Tuning a nanobody against a Burkholderiaceae transcriptional regulator

The surface this nanobody covers on its target, a transcriptional regulator from Burkholderiaceae, has two parts. One is a helix face bearing small side chains and arginines. The other is the end of a neighboring helix and the proline-rich loop that follows it, where nonpolar rings lie beside exposed backbone. All structures and binding effects described here come from computer prediction, not from laboratory measurement.

Target sequence: MVKFPVSQLDRTFSALVDPTRRAILARLEREPGLSVTEIARPLPIKLPAVMKHLDVLSDAGLISRIKSGRTVSVELVAAPMEEAMAWLSRYQRFWSASLDRLANFVEGEDE

Starting nanobody: EVQLVESGGGLVQAGGSLRLSCVASGILVRDAIIAWYRQPPGNERDWVATILGENTRYADSVKGRFTVSRDNAKNTLYLQMNSLEPEDTATYYCWDLERGIWGQGTLVTVSS

The two are predicted to dock like this:
Amino acid sequence: MVKFPVSQLDRTFSALVDPTRRAILARLEREPGLSVTEIARPLPIKLPAVMKHLDVLSDAGLISRIKSGRTVSVELVAAPMEEAMAWLSRYQRFWSASLDRLANFVEGEDE
Amino acid sequence: EVQLVESGGGLVQAGGSLRLSCVASGILVRDAIIAWYRQPPGNERDWVATILGENTRYADSVKGRFTVSRDNAKNTLYLQMNSLEPEDTATYYCWDLERGIWGQGTLVTVSS
Repeated sequence: MVKFPVSQLDRTFSALVDPTRRAILARLEREPGLSVTEIARPLPIKLPAVMKHLDVLSDAGLISRIKSGRTVSVELVAAPMEEAMAWLSRYQRFWSASLDRLANFVEGEDE
Repeated sequence: EVQLVESGGGLVQAGGSLRLSCVASGILVRDAIIAWYRQPPGNERDWVATILGENTRYADSVKGRFTVSRDNAKNTLYLQMNSLEPEDTATYYCWDLERGIWGQGTLVTVSS
């Protein structure tokens, strides 16, 4: 019996479960090239905990860290999100159809 | 859509206290990472404090004097500012970290 390896998709979803990690990714999308210090400053956790979050994101391939002099900047790497999006998209029609029916019902029979 | 509206600013004497409010709409504050920032006259915005769930963190310059709290029923965050100093004079903003949305700000002036 061999171990089952952790898939990239598993690492991606595991990384995205945490609201702090999602907020980090969202901020990096808006503000490319933030330093680790800049990312950590407004977060409600101490720097060692921030570093663990960045390690999880890096292990999932969702960020890369680039040292330039004394500064370590962080870049968003969106490719693993593409696979996660593809997986979720197989279910999109379930809620799109439901939202369309709800929207039609509300618009036609609201009051 | 998502809006953050600060209020409660004003003129206060050094040593005094003031409570700021940040009322959110379009999101639930209980689920958001929201930070207080301040912008002193002629300077950049600087981080003050952040709350997520039960976790709070404060800049060293305000630690022990400022307290962040949340009222989920009113969908409102508060910043209680005690022992105010003239250096606390600034426009105070709340900021949704994930969505990148800022409020309009509320001015706090601390006179000596």

Residues are numbered sequentially along each chain, not by an antibody scheme. At the start, the binder's framework residues Tyr37 and Trp47 rest on target Pro42, and its Asp46 forms a salt bridge with target Arg41. CDR2 lies along the target loop, while CDR3 reaches the helix face around target Ala23, Arg27 and Arg30. Each design is made from the current lead and compared with it, beginning with this starting sequence.

Design 1. Once Asn55 to Gly in CDR2 and Gly100 to Ser in CDR3 are adopted, the binder is predicted to hold the target more loosely. Position 55 only grazes target Pro44 before and after, and Ser100 brushes target Ala26 as well as the Arg30 that glycine skims. Contacts shift elsewhere, with some gained but binder Leu52 leaving target Pro44 and binder Arg57 leaving target Ile45. Neither change can be blamed alone, and both are dropped.

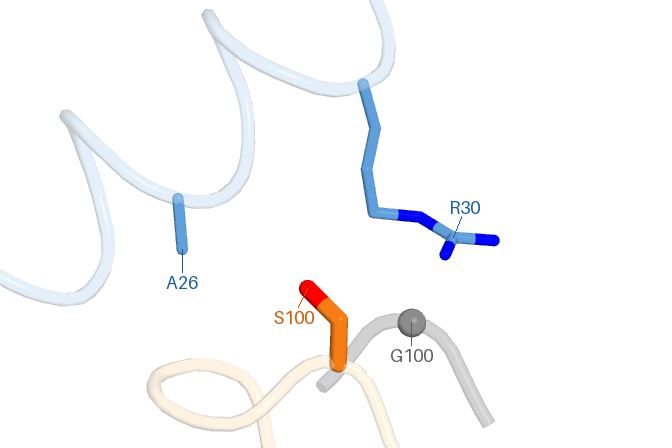
Gly100 to Ser near target Ala26 and Arg30, with the old side chain in gray, the new one in orange and target residues in blue. These views use one predicted model apiece and draw its polar contacts as dashes; the text counts only contacts that most of the models share.

Design 2. The mutant combining Ile33 to Tyr in CDR1 with Arg57 to Ile in CDR2 looks like a large step backward in predicted binding. In the lead, Ile33 lightly touches target Pro19, Thr20, Ala23 and Pro44. Arg57 hydrogen-bonds to the backbone of target Ala40, Arg41, Leu43 and Ile45 and lies against Pro44 and Ile45. The variant has no reliable docked position. Isoleucine cannot make those side-chain hydrogen bonds, and tyrosine may crowd its site, so either could be responsible.

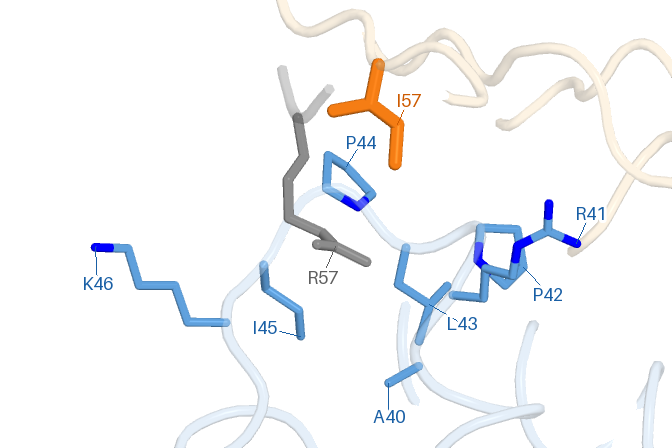
Arg57 to Ile beside the target stretch from Ala40 to Lys46.

Design 3. As long as Thr50 to Tyr in CDR2 and Gly100 to Asp are included, the binder is expected to fall far short of the current lead. Thr50 hydrogen-bonds to the backbone of target Pro42 and sits against Pro42 and Pro44, whereas Gly100 hardly meets the target. No trustworthy complex emerges. A tyrosine ring may not fit where the small threonine does, although the aspartate could also contribute.

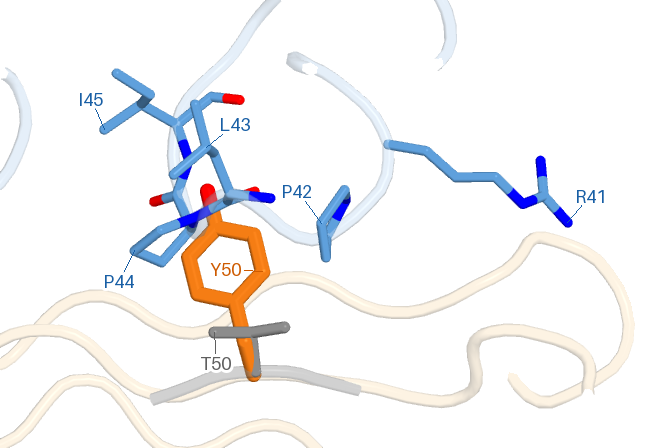
Thr50 to Tyr, with the variant overlaid on the earlier design's pose, near target Arg41 to Ile45.

Design 4. Introducing Arg57 to Met and Gly100 to Lys sharply decreases predicted affinity, and again the binder cannot be placed with confidence. Methionine keeps much of arginine's length but lacks its donors for the target backbone. Lys100 may also bring positive charge near target Arg30. The two effects cannot be separated, and the starting sequence remains the lead.

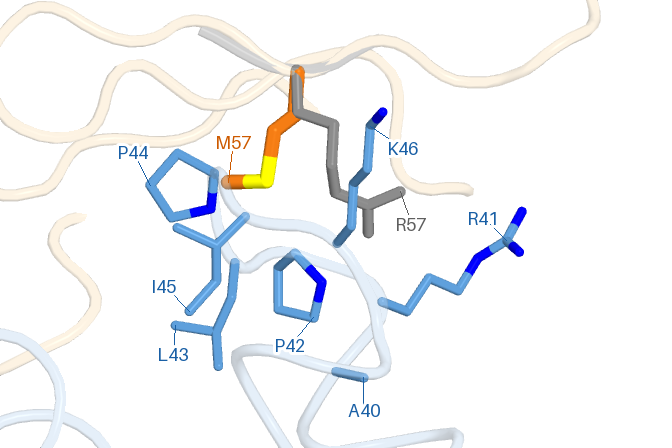
Arg57 to Met, with the variant overlaid on the earlier design's pose, beside target Ala40 to Lys46.

Design 5. With Arg99 to Asn in place in CDR3, modelled binding is about the same as for the current lead. Both side chains merely skim target Arg30, which suggests that this position contributes little. Binder Arg57 slips off target Ile45 at no evident cost. The change is not kept.

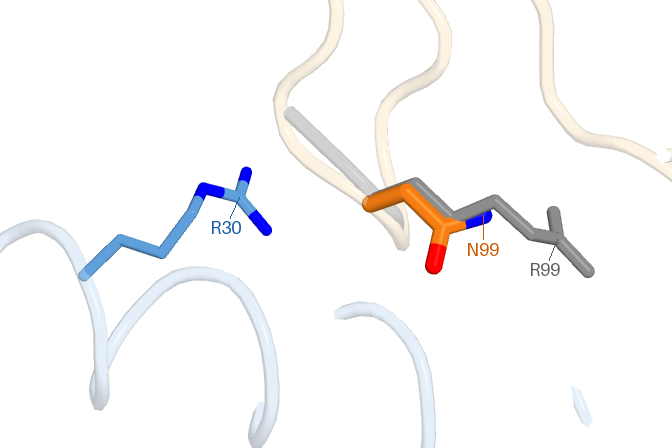
Arg99 to Asn near target Arg30.

Design 6. Once Ile33 to Val is adopted, the binder is predicted to bind more loosely. Valine settles against target Pro19, where isoleucine makes only glancing contacts. However, binder Leu52 loses target Pro44 and binder Arg57 loses target Ile45. The shorter side chain may let CDR2 sit less snugly, so a local gain need not help the whole interface. Ile33 stays.

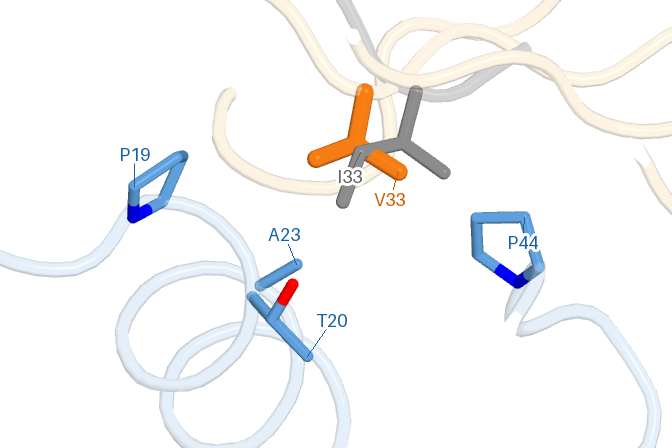
Ile33 to Val among target Pro19, Thr20, Ala23 and Pro44.

Design 7. The Leu52 to Phe mutant, in CDR2, looks like an improvement in predicted binding. Leucine rests on target Pro44 alone, while phenylalanine spans Pro19 and Pro44, and binder Ile33 now presses on both too. Aromatic faces pair well with proline rings, which probably outweighs the contacts that binder Thr50 and Trp95 give up at target Pro42 and that Trp95 loses at Arg27. This design becomes the current lead.

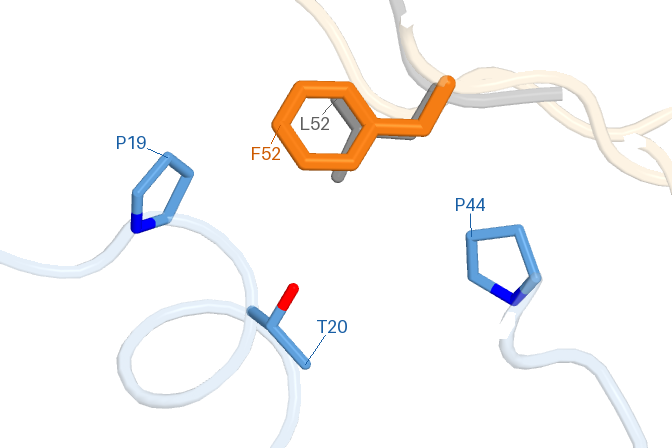
Leu52 to Phe beside target Pro19, Thr20 and Pro44.

Design 8. As long as Arg57 to Glu is included, the binder is expected to underperform the current lead. Glutamate still touches target Pro44 but loses the hydrogen bonds to the backbone of target Ala40, Arg41 and Leu43. The salt bridge from binder Asp46 to target Arg41 also disappears, though Thr50 and Trp95 regain their earlier packing. Backbone carbonyls need donors, so a carboxylate is probably a poor match. Arg57 is retained.

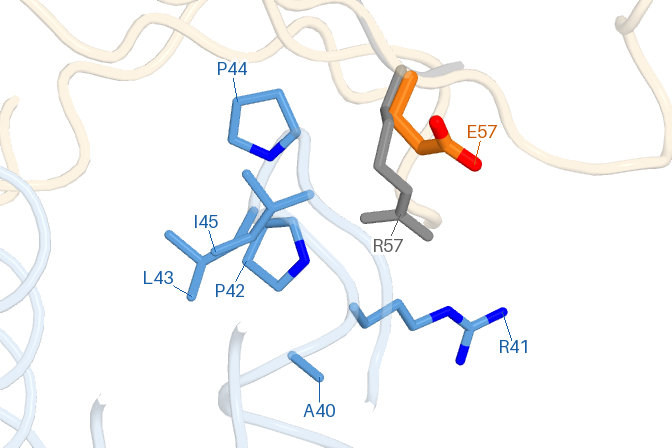
Arg57 to Glu beside target Ala40 to Ile45.

Design 9. Introducing Ile33 to Thr and Arg57 to Leu greatly decreases computed affinity, leaving no dependable binding geometry. Threonine puts a smaller, polar group where Ile33 meets target Pro19 and Pro44, and leucine removes the donors facing the target loop. Every nonpolar replacement of Arg57 so far has fared this way, but always alongside another change, so its share is uncertain.

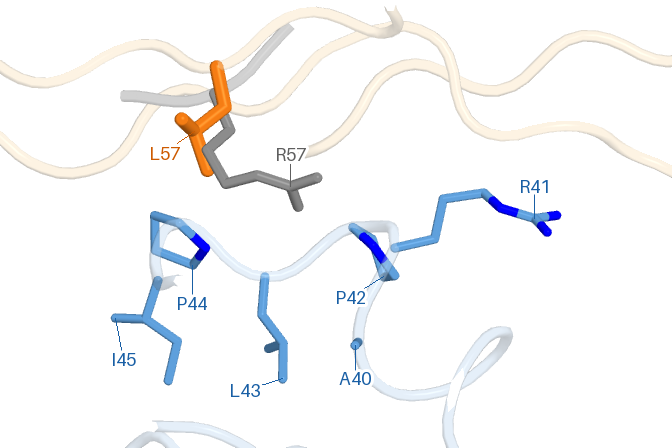
Arg57 to Leu beside target Ala40 to Ile45.

Design 10. With Arg57 to His in place, predicted binding is weaker than for the current lead. Histidine lies against target Leu43 and Pro44 but makes none of arginine's backbone hydrogen bonds, and binder Ile33 loses its hold on target Pro19 and Pro44. Histidine can donate a hydrogen bond, but it is probably too short and too weakly charged for this site. It is set aside.

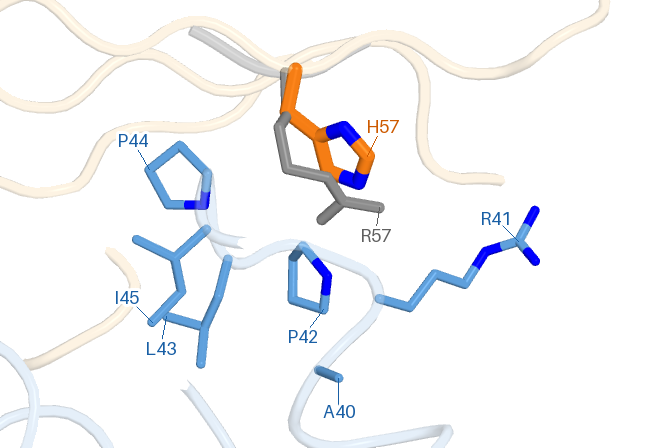
Arg57 to His beside target Ala40 to Ile45.

Design 11. Once Phe52 to Thr is adopted, the binder is predicted to bind far more loosely, with no convincing docked arrangement. A small polar side chain presumably cannot cover the gap between target Pro19 and Pro44. The order here, phenylalanine over leucine over threonine, points to a need for broad nonpolar surface. Phe52 stays.

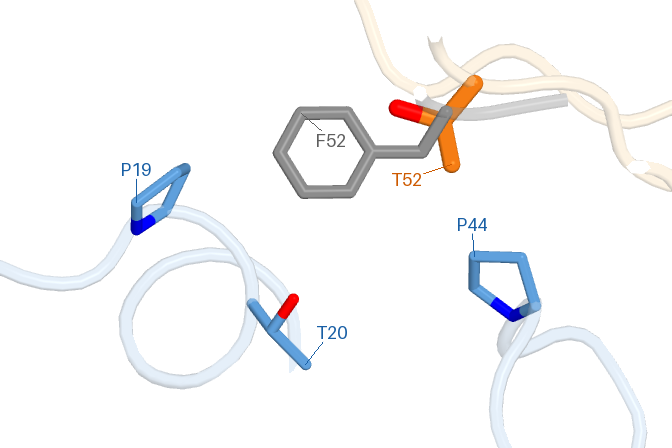
Phe52 to Thr beside target Pro19, Thr20 and Pro44.

Design 12. The Gly100 to Leu mutant looks like a gain in modelled affinity. Glycine only brushes target Arg30, whereas leucine reaches target Ala26 and packs against it. Covering that small nonpolar spot on the helix is the likely benefit. This design, carrying Phe52 and Leu100, is the new lead.

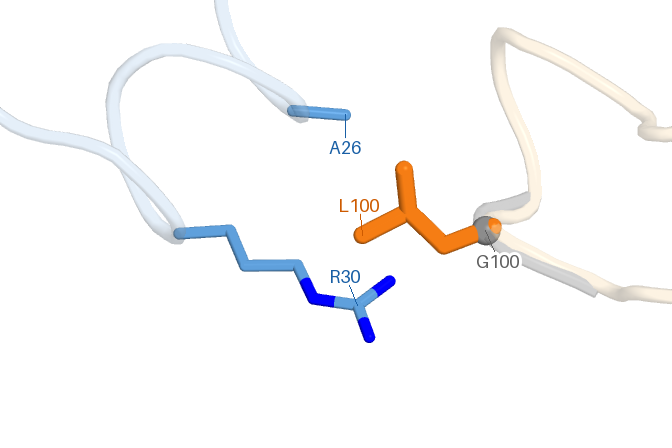
Gly100 to Leu near target Ala26 and Arg30.

Design 13. As long as Arg57 to Lys is the only change, the binder is expected to track the current lead closely. Lysine keeps the hydrogen bonds to the backbone of target Ala40, Arg41 and Leu43 and still touches Pro44, though not Ile45. Set beside glutamate and histidine, this suggests that a long, positively charged donor is what matters. The lead keeps arginine.

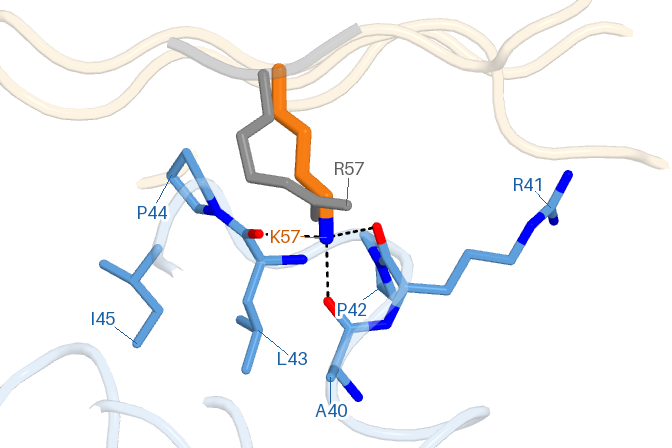
Arg57 to Lys beside target Ala40 to Ile45.

Design 14. Introducing Thr56 to Leu in CDR2 leaves predicted affinity essentially unchanged. Neither residue makes lasting contact with the target, so the added nonpolar surface apparently has nothing to cover. The change is not carried forward.

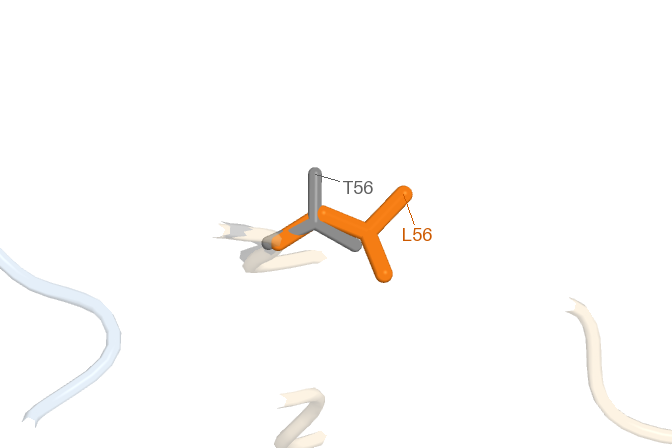
Thr56 to Leu, with no target residue close enough to be drawn.

Design 15. With Leu97 to Tyr and Leu100 to Gly in place in CDR3, predicted binding is stronger than for the current lead. In that lead, Leu97 rests only on target Pro42. Tyr97 fits among target Ala23, Arg27, Pro42 and Leu43 and hydrogen-bonds to the backbone of Ile39, presumably through its hydroxyl, while its own backbone bonds to target Arg30. Gly100 gives up target Ala26, and binder Ile33 moves from the prolines to target Leu43. This sequence differs from design 7 only at position 97 and beats a lead that already beat design 7, so the gain can be traced to the tyrosine. Both changes are kept.

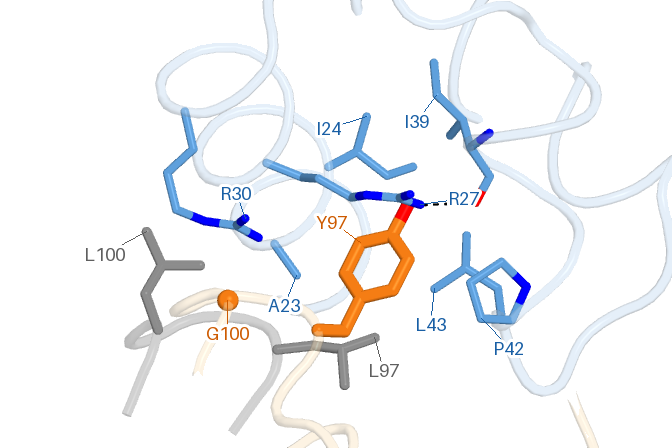
Leu97 to Tyr and Leu100 to Gly, with target Ala23, Ile24, Arg27, Arg30, Ile39, Pro42 and Leu43.

Design 16. Once Glu98 to Asp is adopted in CDR3, the binder is predicted to hold the target more loosely. Both residues lie against target Ala23 and bond to target Arg30 through their own backbone, so the contacts do not explain the loss. Glu98 is retained.

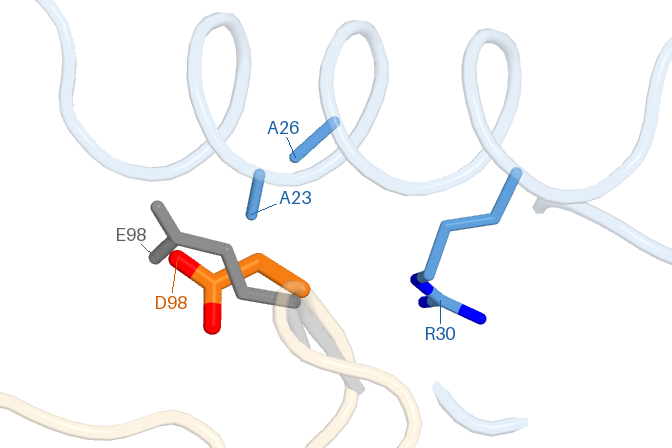
Glu98 to Asp near target Ala23, Ala26 and Arg30.

The best overall is design 15, which differs from the start by Leu52 to Phe and Leu97 to Tyr. Its interface is modelled with confidence, and its predicted binding is far better than that of the starting nanobody.

Final nanobody: EVQLVESGGGLVQAGGSLRLSCVASGILVRDAIIAWYRQPPGNERDWVATIFGENTRYADSVKGRFTVSRDNAKNTLYLQMNSLEPEDTATYYCWDYERGIWGQGTLVTVSS

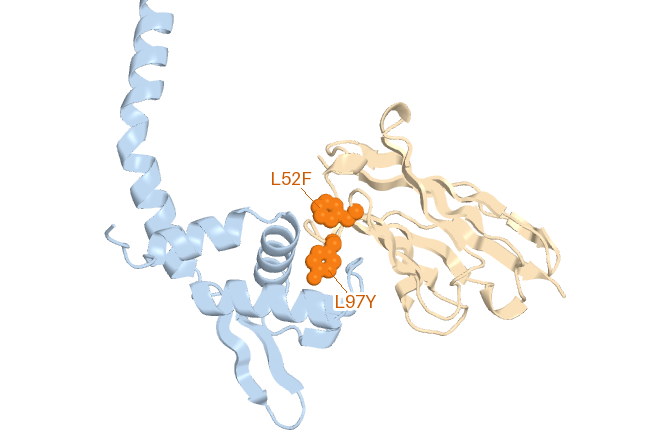
The whole final complex, with the target in pale blue, the binder in pale orange and the side chains that differ from the start as orange spheres.

The predictions favor a binder that grips the target's loop and helix together. They favor an aromatic ring at binder position 52, spanning target Pro19 and Pro44, and a tyrosine at 97, filling the space between Ala23, Arg27, Pro42 and Leu43 while reaching the Ile39 backbone. Position 57 does best with arginine or lysine to bond to the backbone around target Arg41 and Leu43. Binder Asp46, Trp47, Thr50 and Trp95 complete the interface around target Arg41, Pro42 and Arg27, though none was changed alone. Leucine at 100 helps by covering target Ala26, but is untested alongside Tyr97.

The predictions disfavor an acidic or short side chain at 57, a small polar one at 52, and shortening Ile33 or Glu98. Nonpolar residues at 57 and tyrosine at 33 or 50 also look risky, though they appear only in paired changes. The changes tried at 56 and 99, which have little or no contact with the target, offer no predicted gain.